Substitutions in a nanobody against a TPM domain-containing protein

The target is a TPM domain-containing protein from Spirochaetales: MKKSLTLRILLGLIISLGRIFQIASLEVPPLSGYVNDNARLLSSSESSQIENYLAAVENSSGAQIVLLTIPSLEGDSLESFSIRVAEKWALGQSDRDDGILLLVAFI

The starting nanobody, numbered sequentially rather than by an antibody scheme: QVQLVESGGGSVQPGESLRLSCQASGRISDLFLVAWYRQAPGKQRELVARINSKGRTMYGDSAWGRFTISRDNTRNTVYLQMTSLNVEDTAVYYCNGREPTDDDPFEFYNYWGRGTQVTVSS

All structures and changes in binding described here are computed predictions, not measurements.

Q: The starting binder has no reliable placement on the target, so its contacts are unknown. What does N110D, which turns an amide in CDR3 into an acid, do?

A: Predicted affinity is about the same. The variant cannot be placed reliably either, and the starting design is kept.

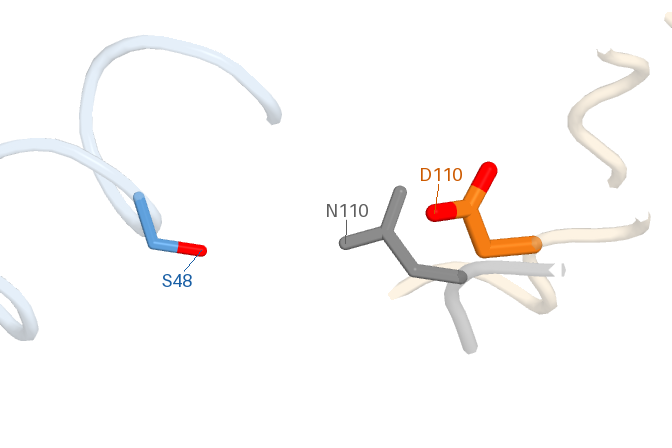
N110D near target Ser48, with the old side chain gray, the new one orange and target residues blue. Here and below, any dashes link polar atoms that lie close in one sampled model; some don't hold up in repeat predictions, and the text doesn't count them.

Q: R50D/M58A reverses one charge in the binder's CDR2 and shortens a methionine, neither with known partners. How does it fare?

A: The calculation disfavors it. No dependable complex emerges to show which substitution is responsible.

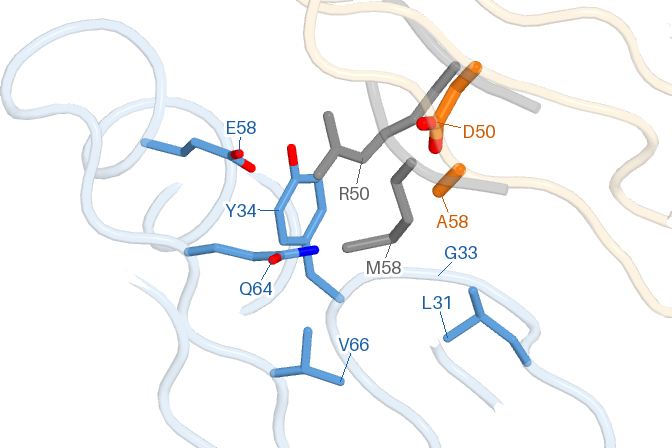
R50D/M58A with target Leu31, Tyr34, Glu58 and Gln64.

Q: What if R50G alone removes the side chain of binder Arg50?

A: Predicted affinity falls. There are still no trustworthy contacts, but this single substitution suggests that the arginine contributes something, or that glycine makes the start of CDR2 too flexible.

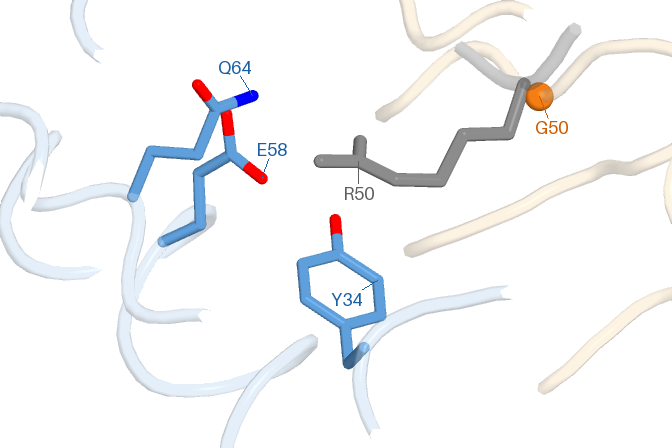
R50G with target Tyr34, Glu58 and Gln64.

Q: Again on the starting design, F32H/R50V/M58Y puts a polar ring in CDR1, and a short branched side chain and an aromatic one in CDR2. What follows?

A: The variant is predicted to weaken binding, and its placement stays uncertain. It shares the loss of binder Arg50 with the previous two variants, though the other substitutions may also matter.

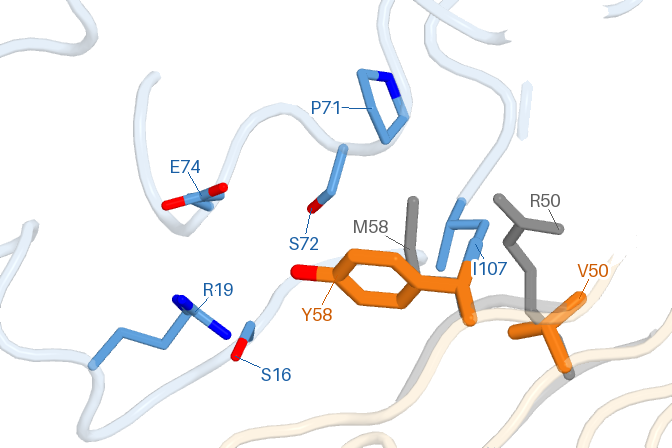
R50V/M58Y, with the old binder laid onto the new pose, near target Ser16, Arg19, Pro71 and Glu74.

Q: N52T/K54R/F108L makes two conservative changes in CDR2 and trades a CDR3 ring for leucine. Does the prediction move?

A: Hardly at all. The binder still finds no convincing position, and the starting design remains the best design so far.

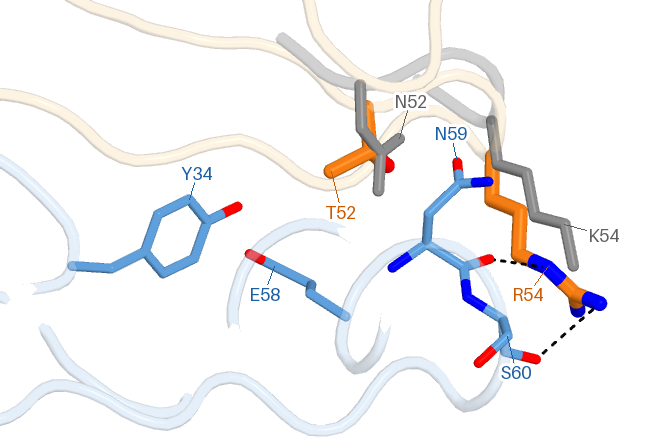
N52T/K54R with target Tyr34, Glu58, Asn59 and Ser60.

Q: F32I/F108L replaces phenylalanines in CDR1 and CDR3, whose contacts are unknown, with aliphatic side chains. What is the result?

A: Predicted affinity rises, and this becomes the best design so far. The binder now has a credible position, with its Ile32 against target Ala56 and Asn59 and its Leu108 against target Asn52, all on one helix. Smaller side chains may let the loops sit closer to that helix. F108L was also in the preceding neutral variant, which hints at a role for F32I, but neither is tested alone.

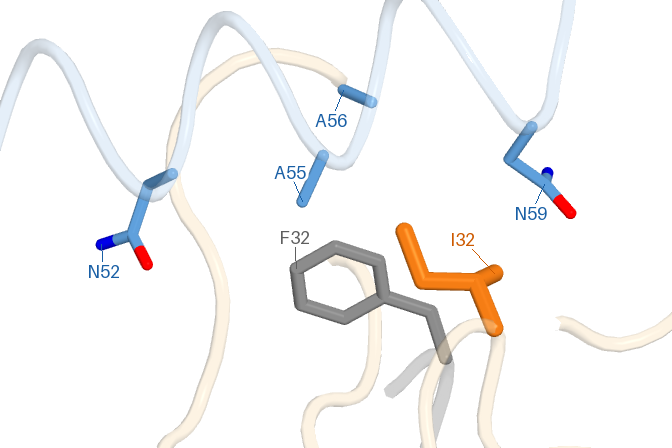
F32I with target Asn52, Ala55, Ala56 and Asn59.

Q: With F32I/F108L carried forward, binder Arg50 lies against target Tyr34 and forms a salt bridge with target Glu58. Binder Tyr59 in CDR2 grazes target Leu31, and binder Arg98 in CDR3 hydrogen-bonds to target Asn52. What does R50H/Y59K/R98P do?

A: It is disfavored by the calculation, and the placement becomes uncertain. Histidine lacks arginine's reach, and proline cannot donate a hydrogen bond and may distort CDR3. Any of the three substitutions could contribute.

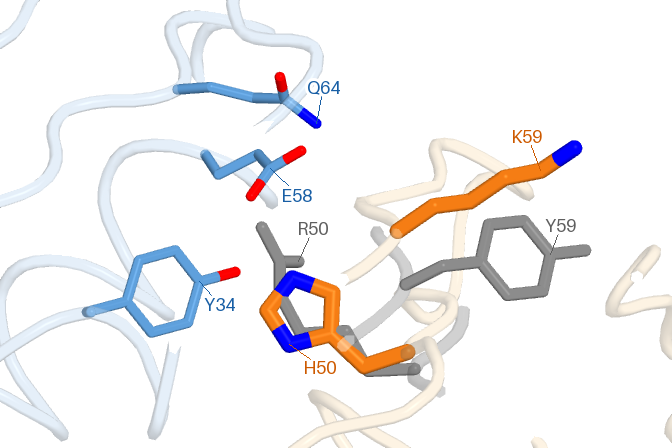
R50H/Y59K with target Tyr34, Glu58 and Gln64.

Q: In the binder's CDR1, Ile32 touches target Ala56 and Asn59, and Leu33 touches target Tyr34. Binder Met58 rests on target Leu31 and Gln64. How does I32Y/L33R/M58E compare?

A: Predicted affinity falls sharply, and no reliable complex remains. Three hydrophobic contact residues become bulkier or charged at once, so crowding and the cost of burying charge are both plausible causes.

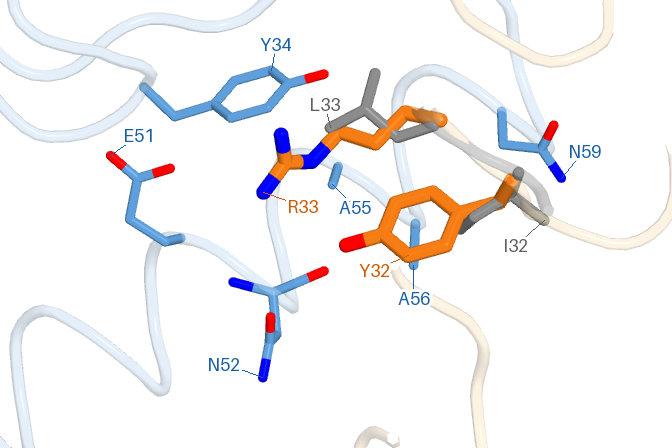
I32Y/L33R, laid onto the earlier design's pose, with target Tyr34, Glu51, Ala55, Ala56 and Asn59.

Q: I32H/S53T/R56H changes binder Ile32, on the target helix, and two CDR2 residues. Of these, Ser53 hydrogen-bonds to target Asn59, while Arg56 bonds to the backbone of target Gly62 and pairs with target Asp98. What happens?

A: Predicted affinity holds about level, and the variant is not kept. Binder His32 hydrogen-bonds to target Asn59 and binder His56 to target Arg96, while binder Thr53 has no steady partner. Elsewhere, binder Leu47 gains a backbone hydrogen bond with target Leu31, and binder Lys54 loses its bond to target Asn59. The gains and losses appear to cancel.

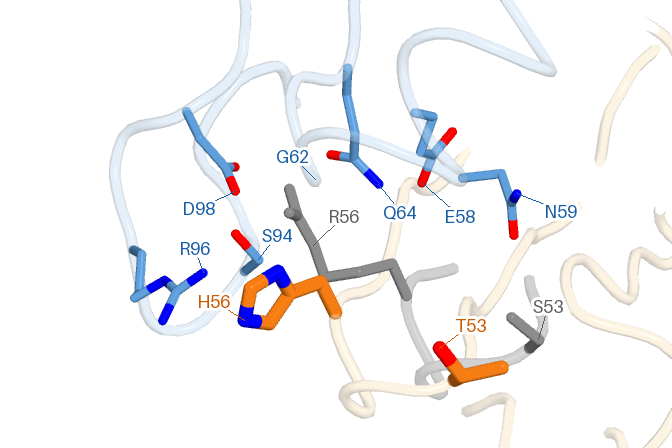
S53T/R56H with target Asn59, Gly62, Arg96 and Asp98.

Q: Binder Leu33 and Arg50 both meet target Tyr34, the arginine also pairs with target Glu58, and binder Met58 covers target Leu31 and Gln64. What is expected of L33R/R50V/M58R?

A: The calculation strongly disfavors it, and the binder loses its defined position. Both large losses contain L33R and a charged residue at binder position 58. That casts suspicion on both changes without separating them from each other or, here, from R50V.

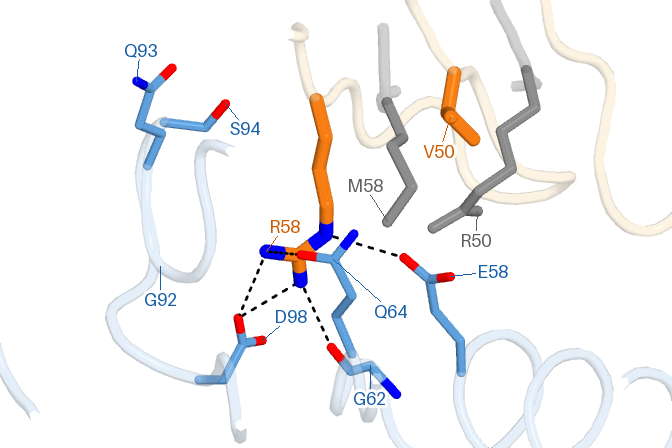
R50V/M58R with target Glu58, Gln64, Gln93 and Asp98.

Q: Binder Arg98 hydrogen-bonds to target Asn52. What does reversing its charge with R98E do?

A: It is predicted to weaken binding. The new contacts cannot be read reliably, but target Glu51 is nearby, so repulsion between the two acids is a reasonable inference.

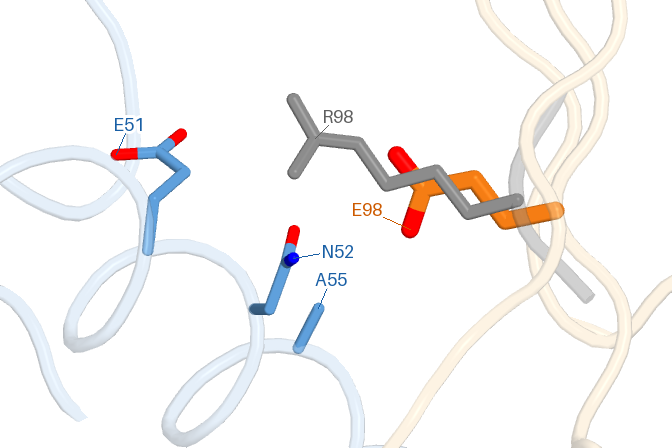
R98E with target Glu51, Asn52 and Ala55.

Q: Binder Asn52 only brushes target Glu58 and Asn59, and binder Lys54 bonds to the backbone of target Asn59. In CDR3, Phe106 lies on target Tyr53 and Ala56. How does N52T/K54R/F106Y fare?

A: The calculation has no clear preference, so the best design so far stands. Binder Thr52 meets target Glu58, binder Arg54 bonds to the backbones of target Asn59 and Ser60, and binder Tyr106 keeps only target Tyr53. These similar side chains seem to do much the same work as the originals.

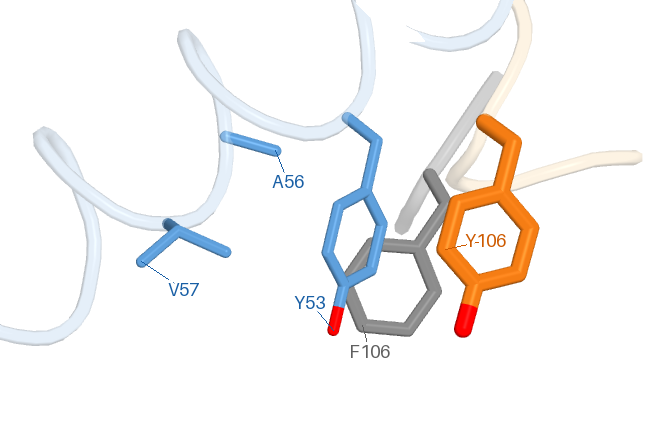
F106Y with target Tyr53, Ala56 and Val57.

Q: L33E/R50P/L108I alters the two binder residues on target Tyr34, including the partner of target Glu58, and the leucine on target Asn52. What is the effect?

A: Predicted affinity falls, leaving no dependable placement. Proline removes the long side chain at binder position 50 and may disturb its strand. That could suffice, so little can be concluded about L33E or L108I.

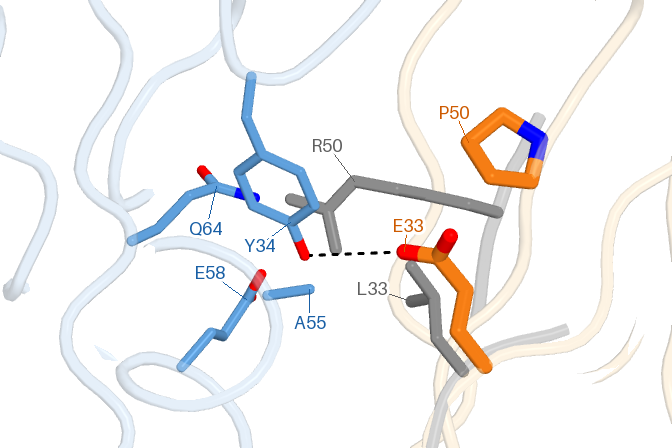
L33E/R50P with target Tyr34, Ala55, Glu58 and Gln64.

Q: Binder Thr57 in CDR2 makes only glancing contact with target Gln64. What comes of removing a methyl group with T57S?

A: Predicted binding is essentially unchanged, and threonine stays. The serine skims target Leu31, while binder Met58 loses touch with target Gln64 and binder Asp61 with target Pro30. The methyl group appears to matter little.

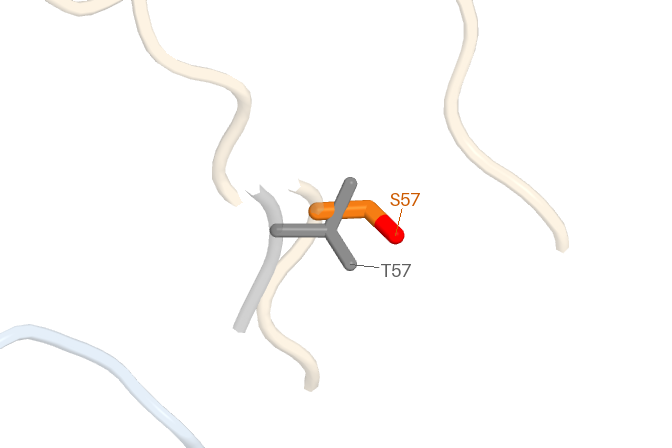
T57S, with the old binder laid onto the new pose and no target residue close enough to draw.

Q: R98Y puts an aromatic ring in place of the binder arginine that hydrogen-bonds to target Asn52. How does the calculation respond?

A: Predicted affinity is about the same, and arginine is retained. The tyrosine hydrogen-bonds to target Glu51 and lies against target Asn52 and Ala55. Read alongside the glutamate and proline variants, this suggests that binder position 98 suits a long hydrogen-bond donor, which need not be positive.

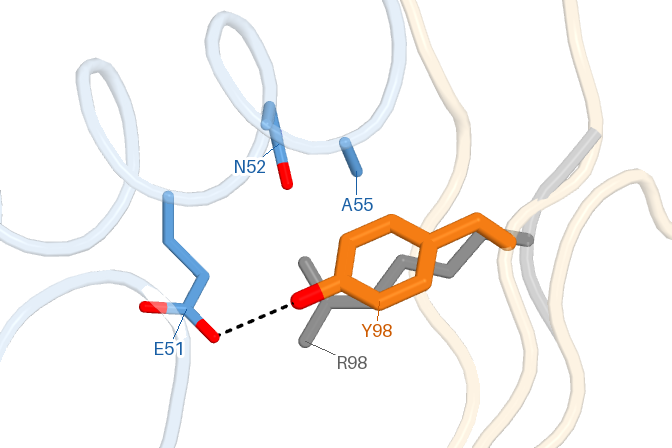
R98Y with target Glu51, Asn52 and Ala55.

Q: Binder Arg50 contacts target Tyr34 and pairs with target Glu58, and binder Phe106 contacts target Tyr53 and Ala56. What does R50F/F106I do?

A: Predicted affinity barely shifts, and the variant is set aside. Binder Phe50 rests on target Gly33 and Tyr34, binder Met58 also reaches that tyrosine, and binder Ile106 keeps target Tyr53. Packing by a large side chain can apparently stand in for the salt bridge. This fits the losses in variants with the smaller Asp, Gly, Val, His or Pro at binder position 50.

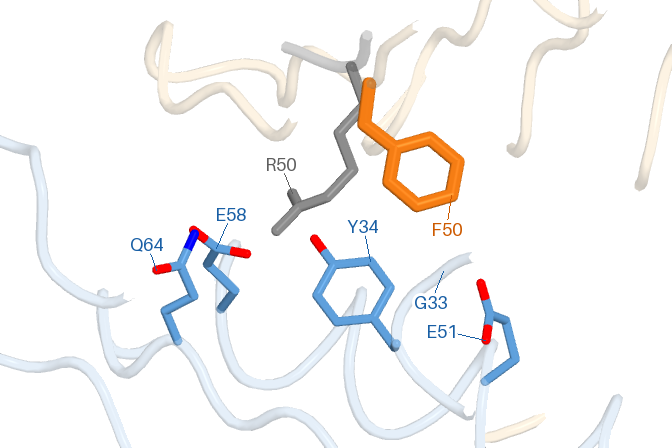
R50F with target Gly33, Tyr34, Glu51 and Glu58.

Q: Binder Asn52 lightly touches target Glu58 and Asn59, and binder Phe106 covers target Tyr53 and Ala56. How does N52R/F106N compare with the best design so far?

A: It is disfavored by the calculation and cannot be placed reliably. Arginine may crowd CDR2, or asparagine may lack the hydrophobic surface that Phe, Tyr and Ile offer target Tyr53. Neither substitution is carried forward.

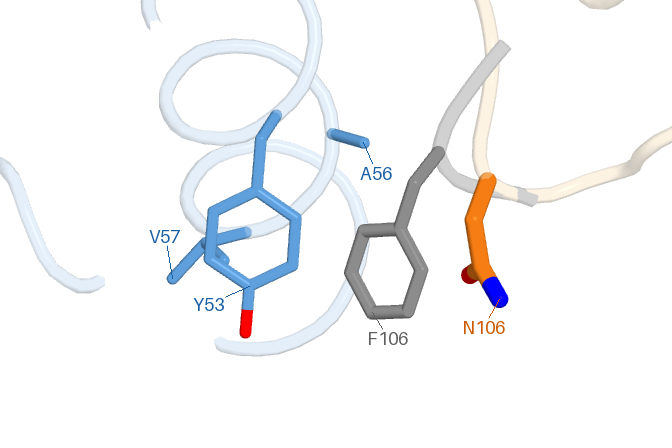
F106N with target Tyr53, Ala56 and Val57.

Q: Binder Leu33 sits against target Tyr34. What happens when L33D puts a short acid there?

A: Predicted affinity rises greatly, making this the best design so far. The aspartate only grazes target Tyr34 and Ala55, so its own contacts do not explain the gain. Elsewhere, binder Lys54 settles against target Asn59, the backbone of binder Thr57 bonds to target Gln64, and binder Met58 reaches target Gly33, while binder Arg98 loses its bond to target Asn52. A short polar side chain may let CDR2 seat more closely, which would fit the losses in variants carrying the longer Arg or Glu here.

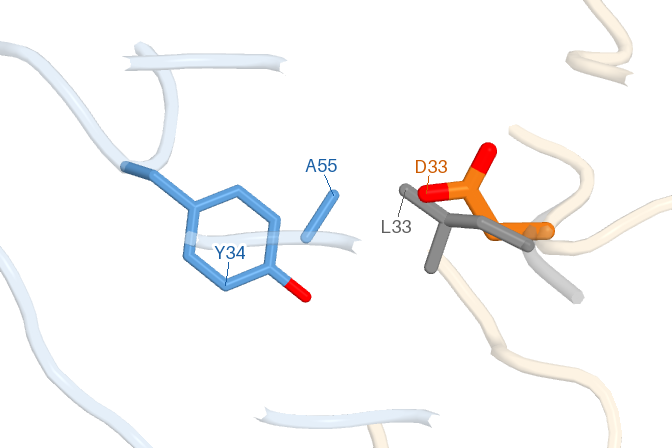
L33D with target Tyr34 and Ala55.

Q: With L33D carried forward, binder Asn52 still brushes target Glu58 and Asn59, binder Phe106 lies on target Tyr53 and Ala56, and binder Glu107 grazes target Asn52. What does N52T/F106Y/E107I do?

A: It is predicted to strengthen binding and is kept. Binder Tyr106 spans target Tyr53, Ala56 and Val57, and binder Arg98 and Asn110 gain hydrogen bonds to target Asn52. Binder Thr52 makes only faint contact, binder Ile107 has no steady partner, and binder Ser53 loses its bond to target Asn59. CDR3 may fit the helix better overall. N52T and F106Y were earlier part of a neutral variant, so the gain may depend on E107I or on the presence of L33D.

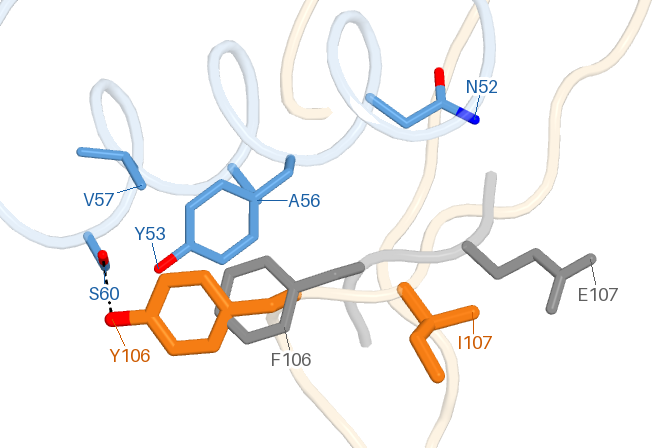
F106Y/E107I with target Asn52, Tyr53, Ala56 and Val57.

The best design overall carries F32I/L33D/N52T/F106Y/E107I/F108L. Its predicted affinity is far above that of the start, and its interface is modelled with moderate confidence.

Its sequence: QVQLVESGGGSVQPGESLRLSCQASGRISDLIDVAWYRQAPGKQRELVARITSKGRTMYGDSAWGRFTISRDNTRNTVYLQMTSLNVEDTAVYYCNGREPTDDDPYILYNYWGRGTQVTVSS

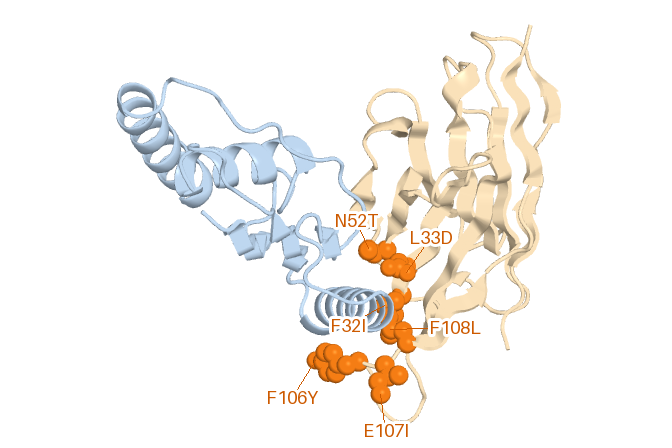
The whole final complex, with the target pale blue, the binder pale orange and side chains that differ from the start as orange spheres.

The predictions favor a binder that covers the target helix from Glu51 to Asn59 with hydrophobic side chains and edges it with polar ones. Binder Ile32, Tyr106 and Leu108 supply the packing. Binder Arg98 and Asn110 hydrogen-bond to target Asn52, and binder Lys54 to the backbone of target Asn59. In the final model, binder Arg50 and Arg98 both pair with target Glu51, and binder Arg56 pairs with target Glu58 and Asp98. Beside the helix, binder Met58 covers target Leu31, Gly33 and Tyr34. From the binder's framework, Leu47 meets target Ser32, and Asp61 meets target Pro30 and Lys88.

On the binder, the calculation favors a short aspartate at 33, the clearest single gain, along with a medium-sized residue at 32, a large one at 50, a long hydrogen-bond donor at 98 and hydrophobic surface at 58 and 106. It disfavors glycine at 50 and glutamate at 98. On the weaker evidence of combined substitutions, it also argues against arginine at 33 or 52, a charge at 58, proline at 50 or 98, and a small polar residue at 106.